# Designing a nanobody against a Luteibacter DUF2845 domain-containing protein

Target sequence: MKTLRFAAFALAAMFAGHASAASTVRFGQQVLSVGDTEGKVYQVAGQPTRTRPIESDHGGYQGDRLDYDTGAKTVQVFVRDGRVTRIEEINN

Starting nanobody: QVQLVESGGGLVQAGGSLRLSCAASGFTYRPYYVWWYRQAPGKEREWVAAINLRRSYTWYADSVKGRFTISRDNAKNTVYLQMNSLKPEDTAVYYCNVEVLTSDGDTEDYWGQGTQVTVSA

Computed backbone of the complex, before any changes:
Amino acid sequence: MKTLRFAAFALAAMFAGHASAASTVRFGQQVLSVGDTEGKVYQVAGQPTRTRPIESDHGGYQGDRLDYDTGAKTVQVFVRDGRVTRIEEINN
Amino acid sequence: QVQLVESGGGLVQAGGSLRLSCAASGFTYRPYYVWWYRQAPGKEREWVAAINLRRSYTWYADSVKGRFTISRDNAKNTVYLQMNSLKPEDTAVYYCNVEVLTSDGDTEDYWGQGTQVTVSA
């Protein structure tokens, strides 16, 4: 008879903020959507709190991540070739 | 010591042109973005234009699109805002903001003190 003991290797994101993908996000009275131009991001949301270039493992530029700290959330807007490709929301 | 100096403001009649300069010195890190803002008396600061210096991409607020153009001179570490077809509603203090990439991959931003643009009717 085999006795099997499992050490639970929990995926311990014990304290990481909750991130969720979105197709749209609201800034005040206006909305950003995946597919919007990068210029619209600046018009609607203003200058990012942080900007980080995204590069591949082989050194190629893959766009930028634009971070917006809004208090309760951080909104990450991903842009490439002048367009929004992805929006992520992270609870702080 | 990091310094940003805007210049080129002044008084001009409607329909005229001005070229603003944002000259940067003393940075340890490479400039990444330059932003232009303006603030009219009694109004909130308004985004005008931006340039991504790595890719030379430019963006403009709808209110200035087609009239304003960003350019740069790498040899002088200077970014320009060419303002054509000026209107009285363009009257404001204009500011540049330079974002630099830090060694840890984040950005830091620096503000100039502003230059006055006044457009008379």
């Amino acid at each position: 008879m085999k006795t099997l003991r499992f050490a639970a290797f929990a995926l311990a994101a014990m304290f990481a903020g909750h991130a969720s993908a979105a197709s749209t996000v609201r800034f005040g009275q206006q909305v950003l959507s995946v597919g919007d131009t990068e210029g619209k991001v600046y018009q609607v949301a203003g200058q990012p709190t942080r900007t980080r270039p995204i590069e591949s493992d082989h050194g190629g530029y893959q766009g930028d991540r634009l971070d917006y700290d809004t208090g309760a959330k951080t909104v990450q807007v991903f842009v490439r070739d002048g367009r929004v490709t992805r929006i992520e929301e992270i609870n702080n | 010591q990091v310094q940003l100096v805007e210049s080129g403001g002044g008084l001009v009649q409607a329909g005229g042109s001005l070229r603003l300069s944002c000259a940067a010195s003393g940075f340890t890190y490479r400039p990444y973005y330059v932003w232009w803002y303006r603030q009219a008396p009694g109004k909130e600061r308004e985004w005008v234009a931006a340039i991504n210096l790595r890719r030379s991409y430019t963006w403009y607020a709808d209110s200035v699109k087609g009239r304003f153009t960003i350019s740069r001179d790498n040899a002088k570490n200077t970014v320009y805002l060419q303002m054509n077809s000026l209107k009285p509603e363009d009257t404001a203090v204009y500011y540049c903001n330079v974002e630099v990439l830090t060694s840890d991959g984040d950005t830091e931003d620096y503000w100039g003190q502003g230059t006055q643009v006044t457009v008379s009717a």

The site on the target spans a helix (E38, G39, Y42, Q43), a loop (G46 to P48) and a strand (T49 to P53), along with Y61, D64, V79, D81 and G82. Nanobody residues are numbered sequentially along the chain, not by an antibody scheme.

All structures and binding outcomes here are computed predictions, not assay results. Each mutant carries replacements in the binder and is compared with the baseline, the best design so far.

## Mutant 1

Before Y32F + D106L goes on an order sheet, should we expect it to hurt binding?

Prediction: No, it is essentially neutral. In CDR1, F32 still lies against target T51 and P53 but lacks the hydroxyl that bonds to D64. In CDR3, L106 gives up a salt bridge to target R52. Neither polar contact seems essential here. The starting design remains the baseline.

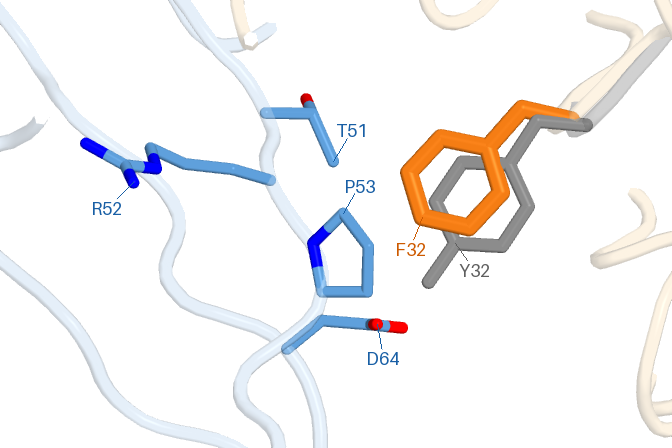
Y32F near target T51, R52, P53 and D64, overlaid on the new pose, with the old side chain gray, the new one orange and target residues blue. In every panel, a dashed line is a polar contact in that particular model; a bond that most other predictions lack is treated as absent in the text.

## Mutant 2

Does Y33V + L101H retain less predicted affinity than the baseline?

Prediction: Yes, it retains less. In the baseline, Y33 of CDR1 hydrogen-bonds to target E38 and D64, while L101 of CDR3 rests on target P53. Valine cannot make those bonds, and histidine is a more polar partner for proline. Either could matter, but the mutant cannot be placed reliably and is dropped.

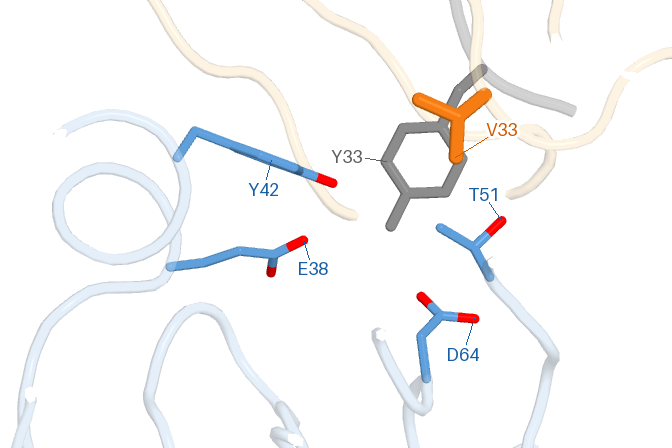
Y33V with target E38, Y42, T51 and D64.

## Mutant 3

Is modelled binding increased, decreased or unchanged by R54V + E108D?

Prediction: Increased. V54 in CDR2 loses the salt bridge to target E55, and position 108 in CDR3 makes no lasting contact either way. Binder Y33 gains a hydrogen bond to target Y42 and leaves T51. These contacts do not readily explain the gain. Both replacements enter the baseline.

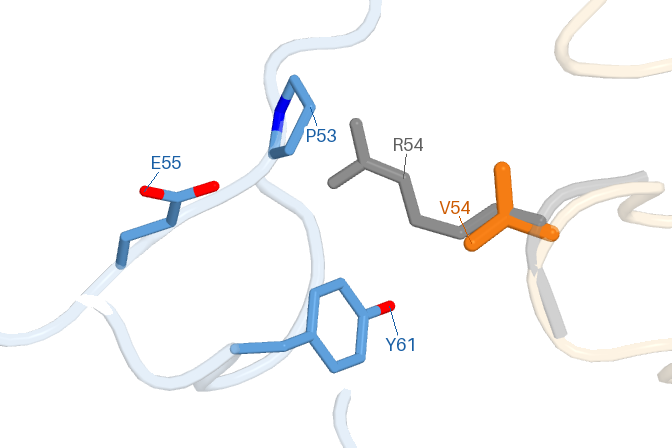
R54V with target P53, E55 and Y61.

## Mutant 4

Is Y57F + G105A expected to outperform the baseline?

Prediction: No, it underperforms. Position 57 in CDR2 only grazes target D81 and G82 with either ring, while A105 in CDR3 gains a backbone hydrogen bond to target R52. The contacts leave the loss unexplained, though alanine may restrict a loop that benefits from glycine's flexibility. The baseline stands.

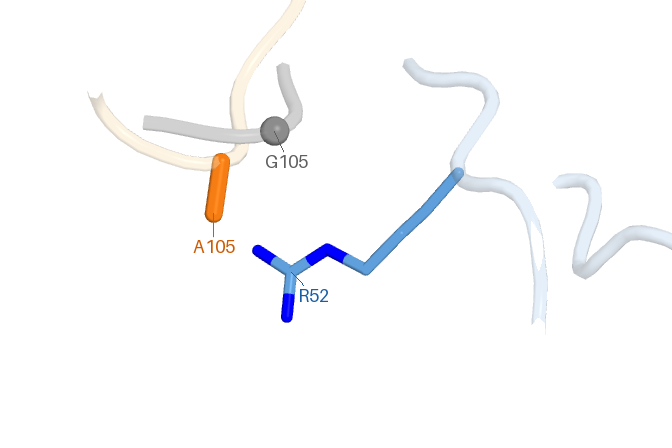
G105A beside target R52.

## Mutant 5

Is predicted binding worse or better with Y57L + D109Y?

Prediction: Much better. D109 in CDR3 only brushes target Q47, whereas Y109 lies against Q47 and P48 and hydrogen-bonds to the P48 backbone. Binder T107 also bonds to the target T51 backbone, though D106 loses its salt bridge. Since L57 makes no stable contact, the tyrosine's ring and hydroxyl are the likelier source of the gain. Both replacements are carried forward.

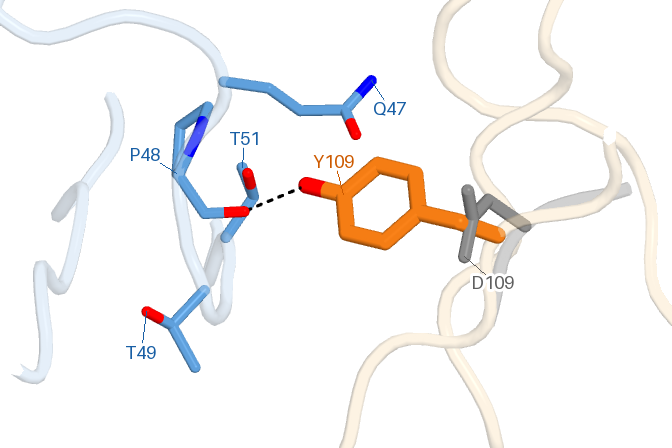
D109Y with target Q47, P48, T49 and T51.

## Mutant 6

Would W35I + W59H count as affinity maturation in the model?

Prediction: No, it sharply erodes affinity. In the baseline, W35 of CDR1 covers target Y42, Q47 and P48, and W59 of CDR2 covers target E38, G39, Y42 and G82. Smaller side chains probably cannot fill that space around the helix. No dependable pose emerges, and both tryptophans stay.

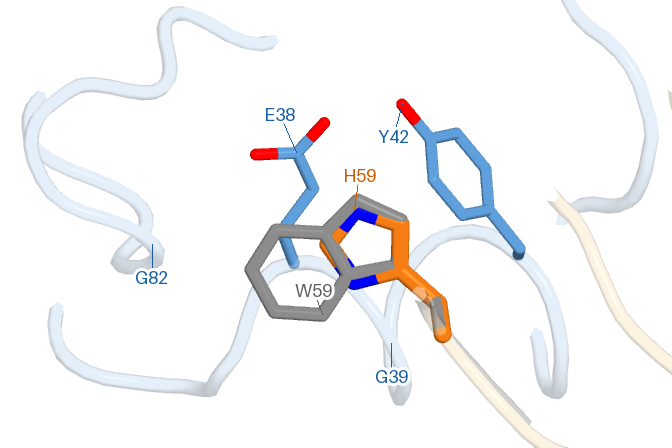
W59H, overlaid on the baseline pose, with target E38, G39, Y42 and G82.

## Mutant 7

Should we expect T107P + Y109G to hurt binding?

Prediction: Yes, binding suffers badly. Both CDR3 positions let go of the target, losing hydrogen bonds to its backbone at T51 and P48 and packing against Q47, P48 and R50. Proline has no hydrogen-bond donor and glycine no side chain, which plausibly loosens the loop's grip. Neither is kept.

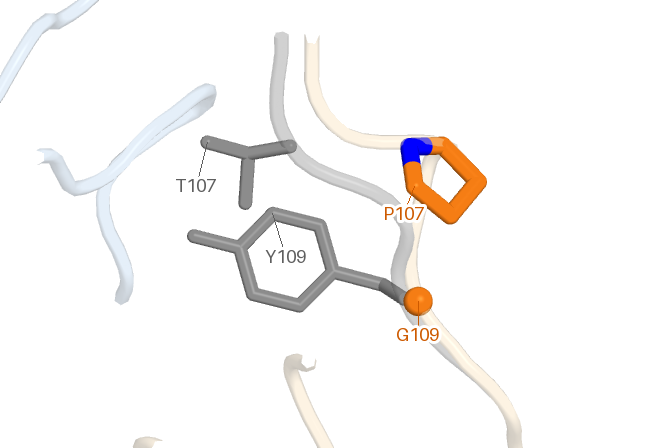
T107P + Y109G, overlaid on the new pose, with no target residue close enough to draw.

## Mutant 8

Does W35D + L101Y hold less computed affinity than the baseline?

Prediction: Yes, far less. Aspartate puts a small, charged group where tryptophan covers target Y42, Q47 and P48. Tyrosine adds bulk where leucine meets target T51 and P53. With no trustworthy pose, lost packing and crowding are only possible explanations. The baseline is unchanged.

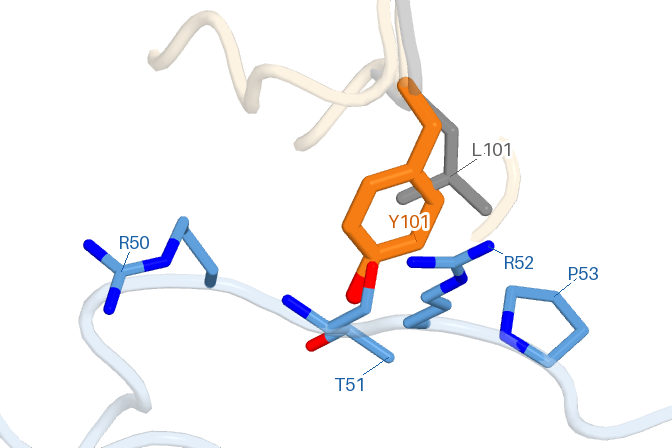
L101Y, overlaid on the baseline pose, with target R50, T51, R52 and P53.

## Mutant 9

How would you classify the modelled effect of Y32H + T107D on binding?

Prediction: Greatly decreased. H32 still bonds to target D64 and touches P53, and it adds a bond to T51. D107, however, loses threonine's contacts with target R50 and the T51 backbone. That makes position 107 the stronger suspect, perhaps because aspartate lacks a hydroxyl donor. The pair is discarded.

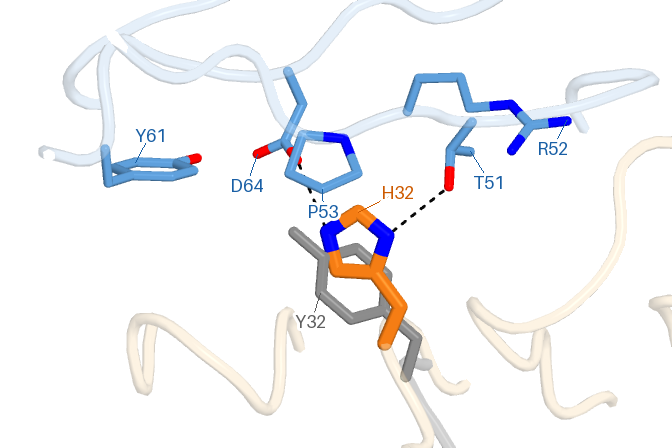
Y32H with target T51, R52, P53, Y61 and D64.

## Mutant 10

Is it fair to expect Y32W + Y109D to beat the baseline?

Prediction: No, it falls far short. W32 lies along target T51 to P53 but loses the bond to D64. D109 again only skims target Q47, and a restored salt bridge from binder D106 to target R52 does not compensate. This fits an important role for Y109, though W32 may share the blame. The baseline holds.

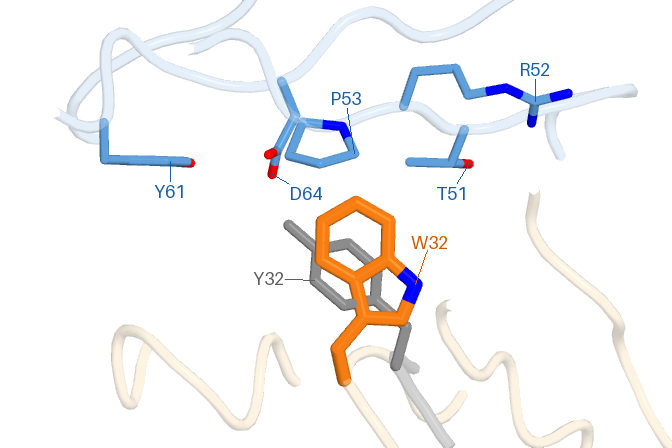
Y32W with target T51, R52, P53, Y61 and D64.

## Mutant 11

Does E99L + L101M make predicted binding worse or better?

Prediction: Better. In CDR3, L99 trades glutamate's hydrogen bond to target T51 for packing, while M101 keeps P53 and releases T51. Binder Y33 switches from target Y42 to T51 and D64. Nonpolar side chains may suit the threonine methyl and proline ring, and removing a charge may make burial easier. The pair joins the baseline.

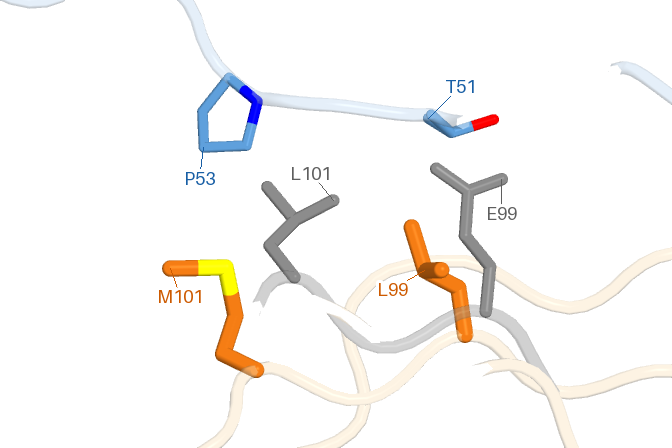
E99L + L101M, overlaid on the new pose, with target T51 and P53.

## Mutant 12

Is R55E + L57I predicted to mature affinity?

Prediction: No, affinity stays about flat. In CDR2, E55 keeps arginine's contact with target Y61 and bonds to the D81 backbone, but brings negative charge near target E38, D64 and D81. Gain and repulsion may cancel. I57 touches target D81 as leucine does. Neither replacement is adopted.

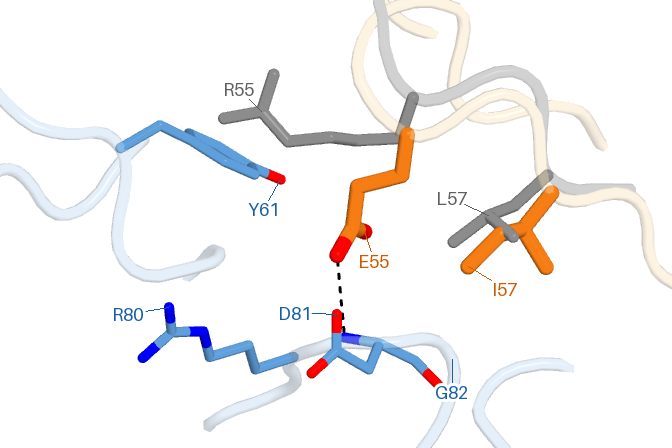
R55E + L57I with target Y61, R80, D81 and G82.

## Mutant 13

Before ordering N52H + L57F, should we expect weaker binding?

Prediction: No, it is roughly neutral. In CDR2, H52 preserves asparagine's hydrogen bond to target D64, and F57 preserves the packing against target D81. Each apparently does its predecessor's job, so the baseline stays.

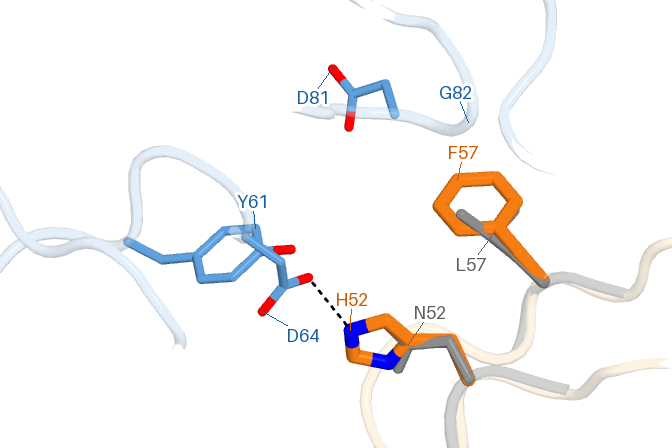
N52H + L57F with target Y61, D64, D81 and G82.

## Mutant 14

Does W35H + W59R keep less predicted affinity than the baseline?

Prediction: Yes, much less. H35 holds target Y42 but loses Q47, as do the hydrogen bonds from binder framework residue Y37. R59 forms a salt bridge with target E38 but leaves G39. A charge pair seems a poor exchange for two broad rings, and the tryptophans are retained.

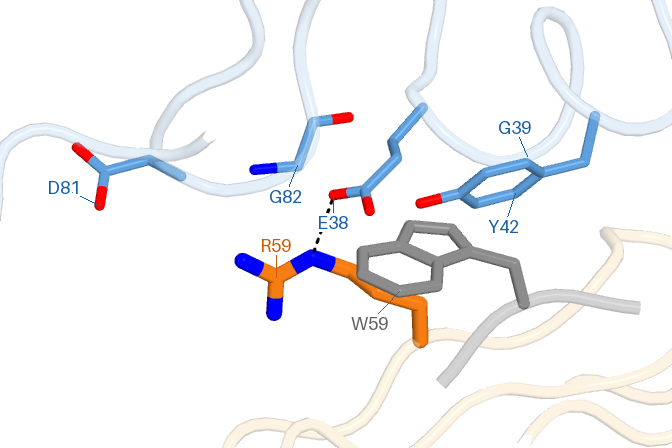
W59R with target E38, G39, Y42, D81 and G82.

## Mutant 15

Does Y33V + D106A increase, decrease or preserve computed binding?

Prediction: It decreases it steeply. V33 loses the bonds to target E38 and D64, binder N52 also releases D64, and A106 cannot pair with target R52. Because mutant 1 tolerates losing that salt bridge, Y33 is the likelier cause, although the baselines differ. The mutant is set aside.

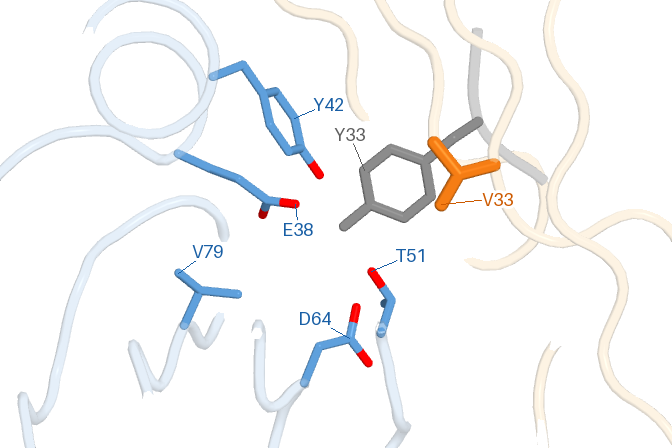
Y33V with target E38, Y42, T51, D64 and V79.

## Mutant 16

Does D106Y + Y109P outperform the baseline in the model?

Prediction: No, it is far weaker. Y106 swaps its salt bridge for packing on target R50 and R52 and a bond to R65. By now, baseline Y109 bonds to target P48 and T51 and rests on T49 and R50. Proline keeps only glancing contacts, and the pose moves, suggesting a lost anchor. Neither replacement is kept.

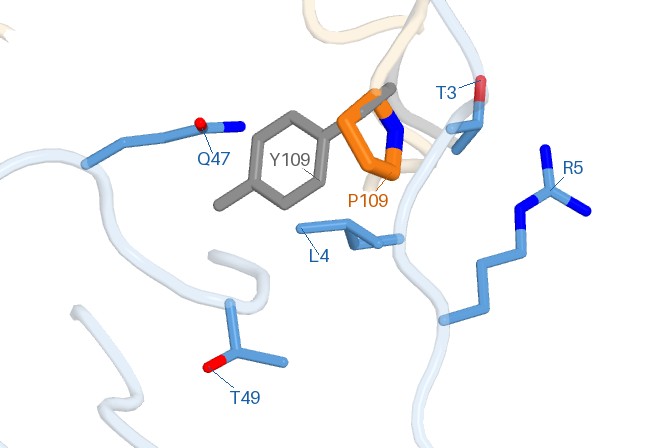
Y109P, overlaid on the new pose, with target T3, L4, R5, Q47 and T49.

## Mutant 17

Is binding expected to be worse or better with Y33L + Y109H?

Prediction: Much worse. L33 only grazes target Y42 and T51, with no bonds to the acidic residues. H109 likewise loses its hydrogen bonds and only skims the target's loop and strand. Neither hydrophobic bulk nor a smaller ring appears to match tyrosine's reach and hydroxyl. The baseline remains.

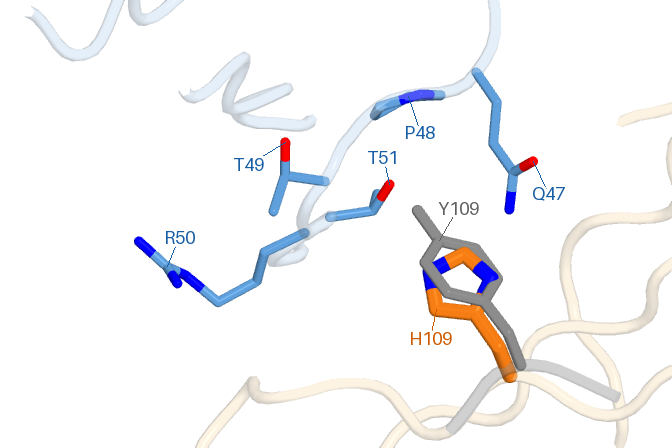
Y109H with target Q47, P48, T49, R50 and T51.

## Mutant 18

Would the model class N97D + T107M as affinity-maturing?

Prediction: No, it erodes affinity. In CDR3, D97 still bonds to target Q47, although binder Y37 loses a bond there. M107 lies against target R52 and P53 but gives up hydrogen bonds to R52 and the T51 backbone. The missing hydroxyl or the added charge could be responsible. The baseline is kept.

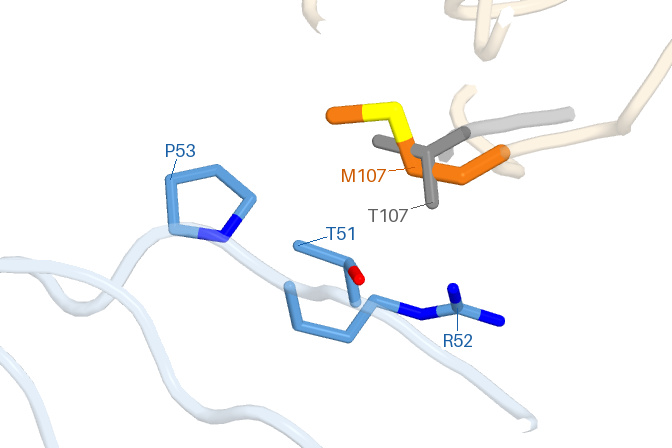
T107M with target T51, R52 and P53.

## The resulting design

The best design is mutant 11, which carries R54V + Y57L + E99L + L101M + E108D + D109Y. It is predicted to bind far better than the start, with a confidently modelled interface.

Final sequence: QVQLVESGGGLVQAGGSLRLSCAASGFTYRPYYVWWYRQAPGKEREWVAAINLVRSLTWYADSVKGRFTISRDNAKNTVYLQMNSLKPEDTAVYYCNVLVMTSDGDTDYYWGQGTQVTVSA

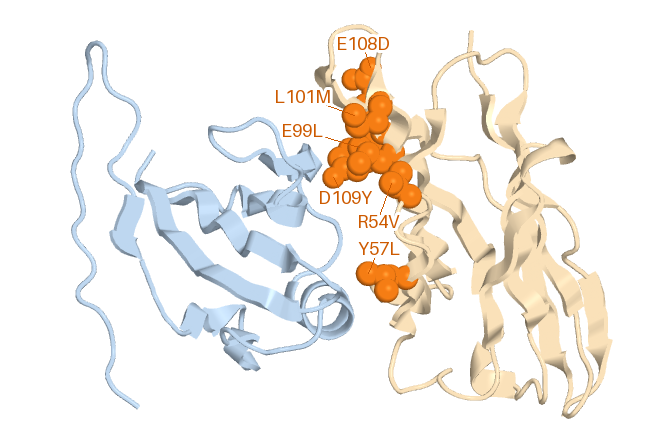
The final complex, with the target pale blue, the binder pale orange and side chains that differ from the start as orange spheres.

## What this target wants

Replacements come in pairs, so preferences at single positions are inferences.

The predictions favor large aromatics around the target's helix and the loop after it: binder W35 against Y42 and Q47, and W59 against E38 and G39. Binder W47, Y37 and N97 add contacts in this region.

Along the target's strand, they favor tyrosine at binder position 109 and threonine at 107, both hydrogen-bonding to exposed backbone. Nonpolar L99 and M101 cover target T51 and P53.

For the target's acidic E38 and D64, they favor binder Y33, supported at D64 by a hydrogen-bond donor at 52, either asparagine or histidine. Binder position 32 accepts tyrosine or phenylalanine, while 55 and 57 appear tolerant.

Avoid shrinking W35 or W59, or replacing Y33, T107 or Y109, since every mutant that does so is predicted to bind worse. Do not judge a design by its salt bridges either: modelled binding can improve as one disappears and fall as one forms.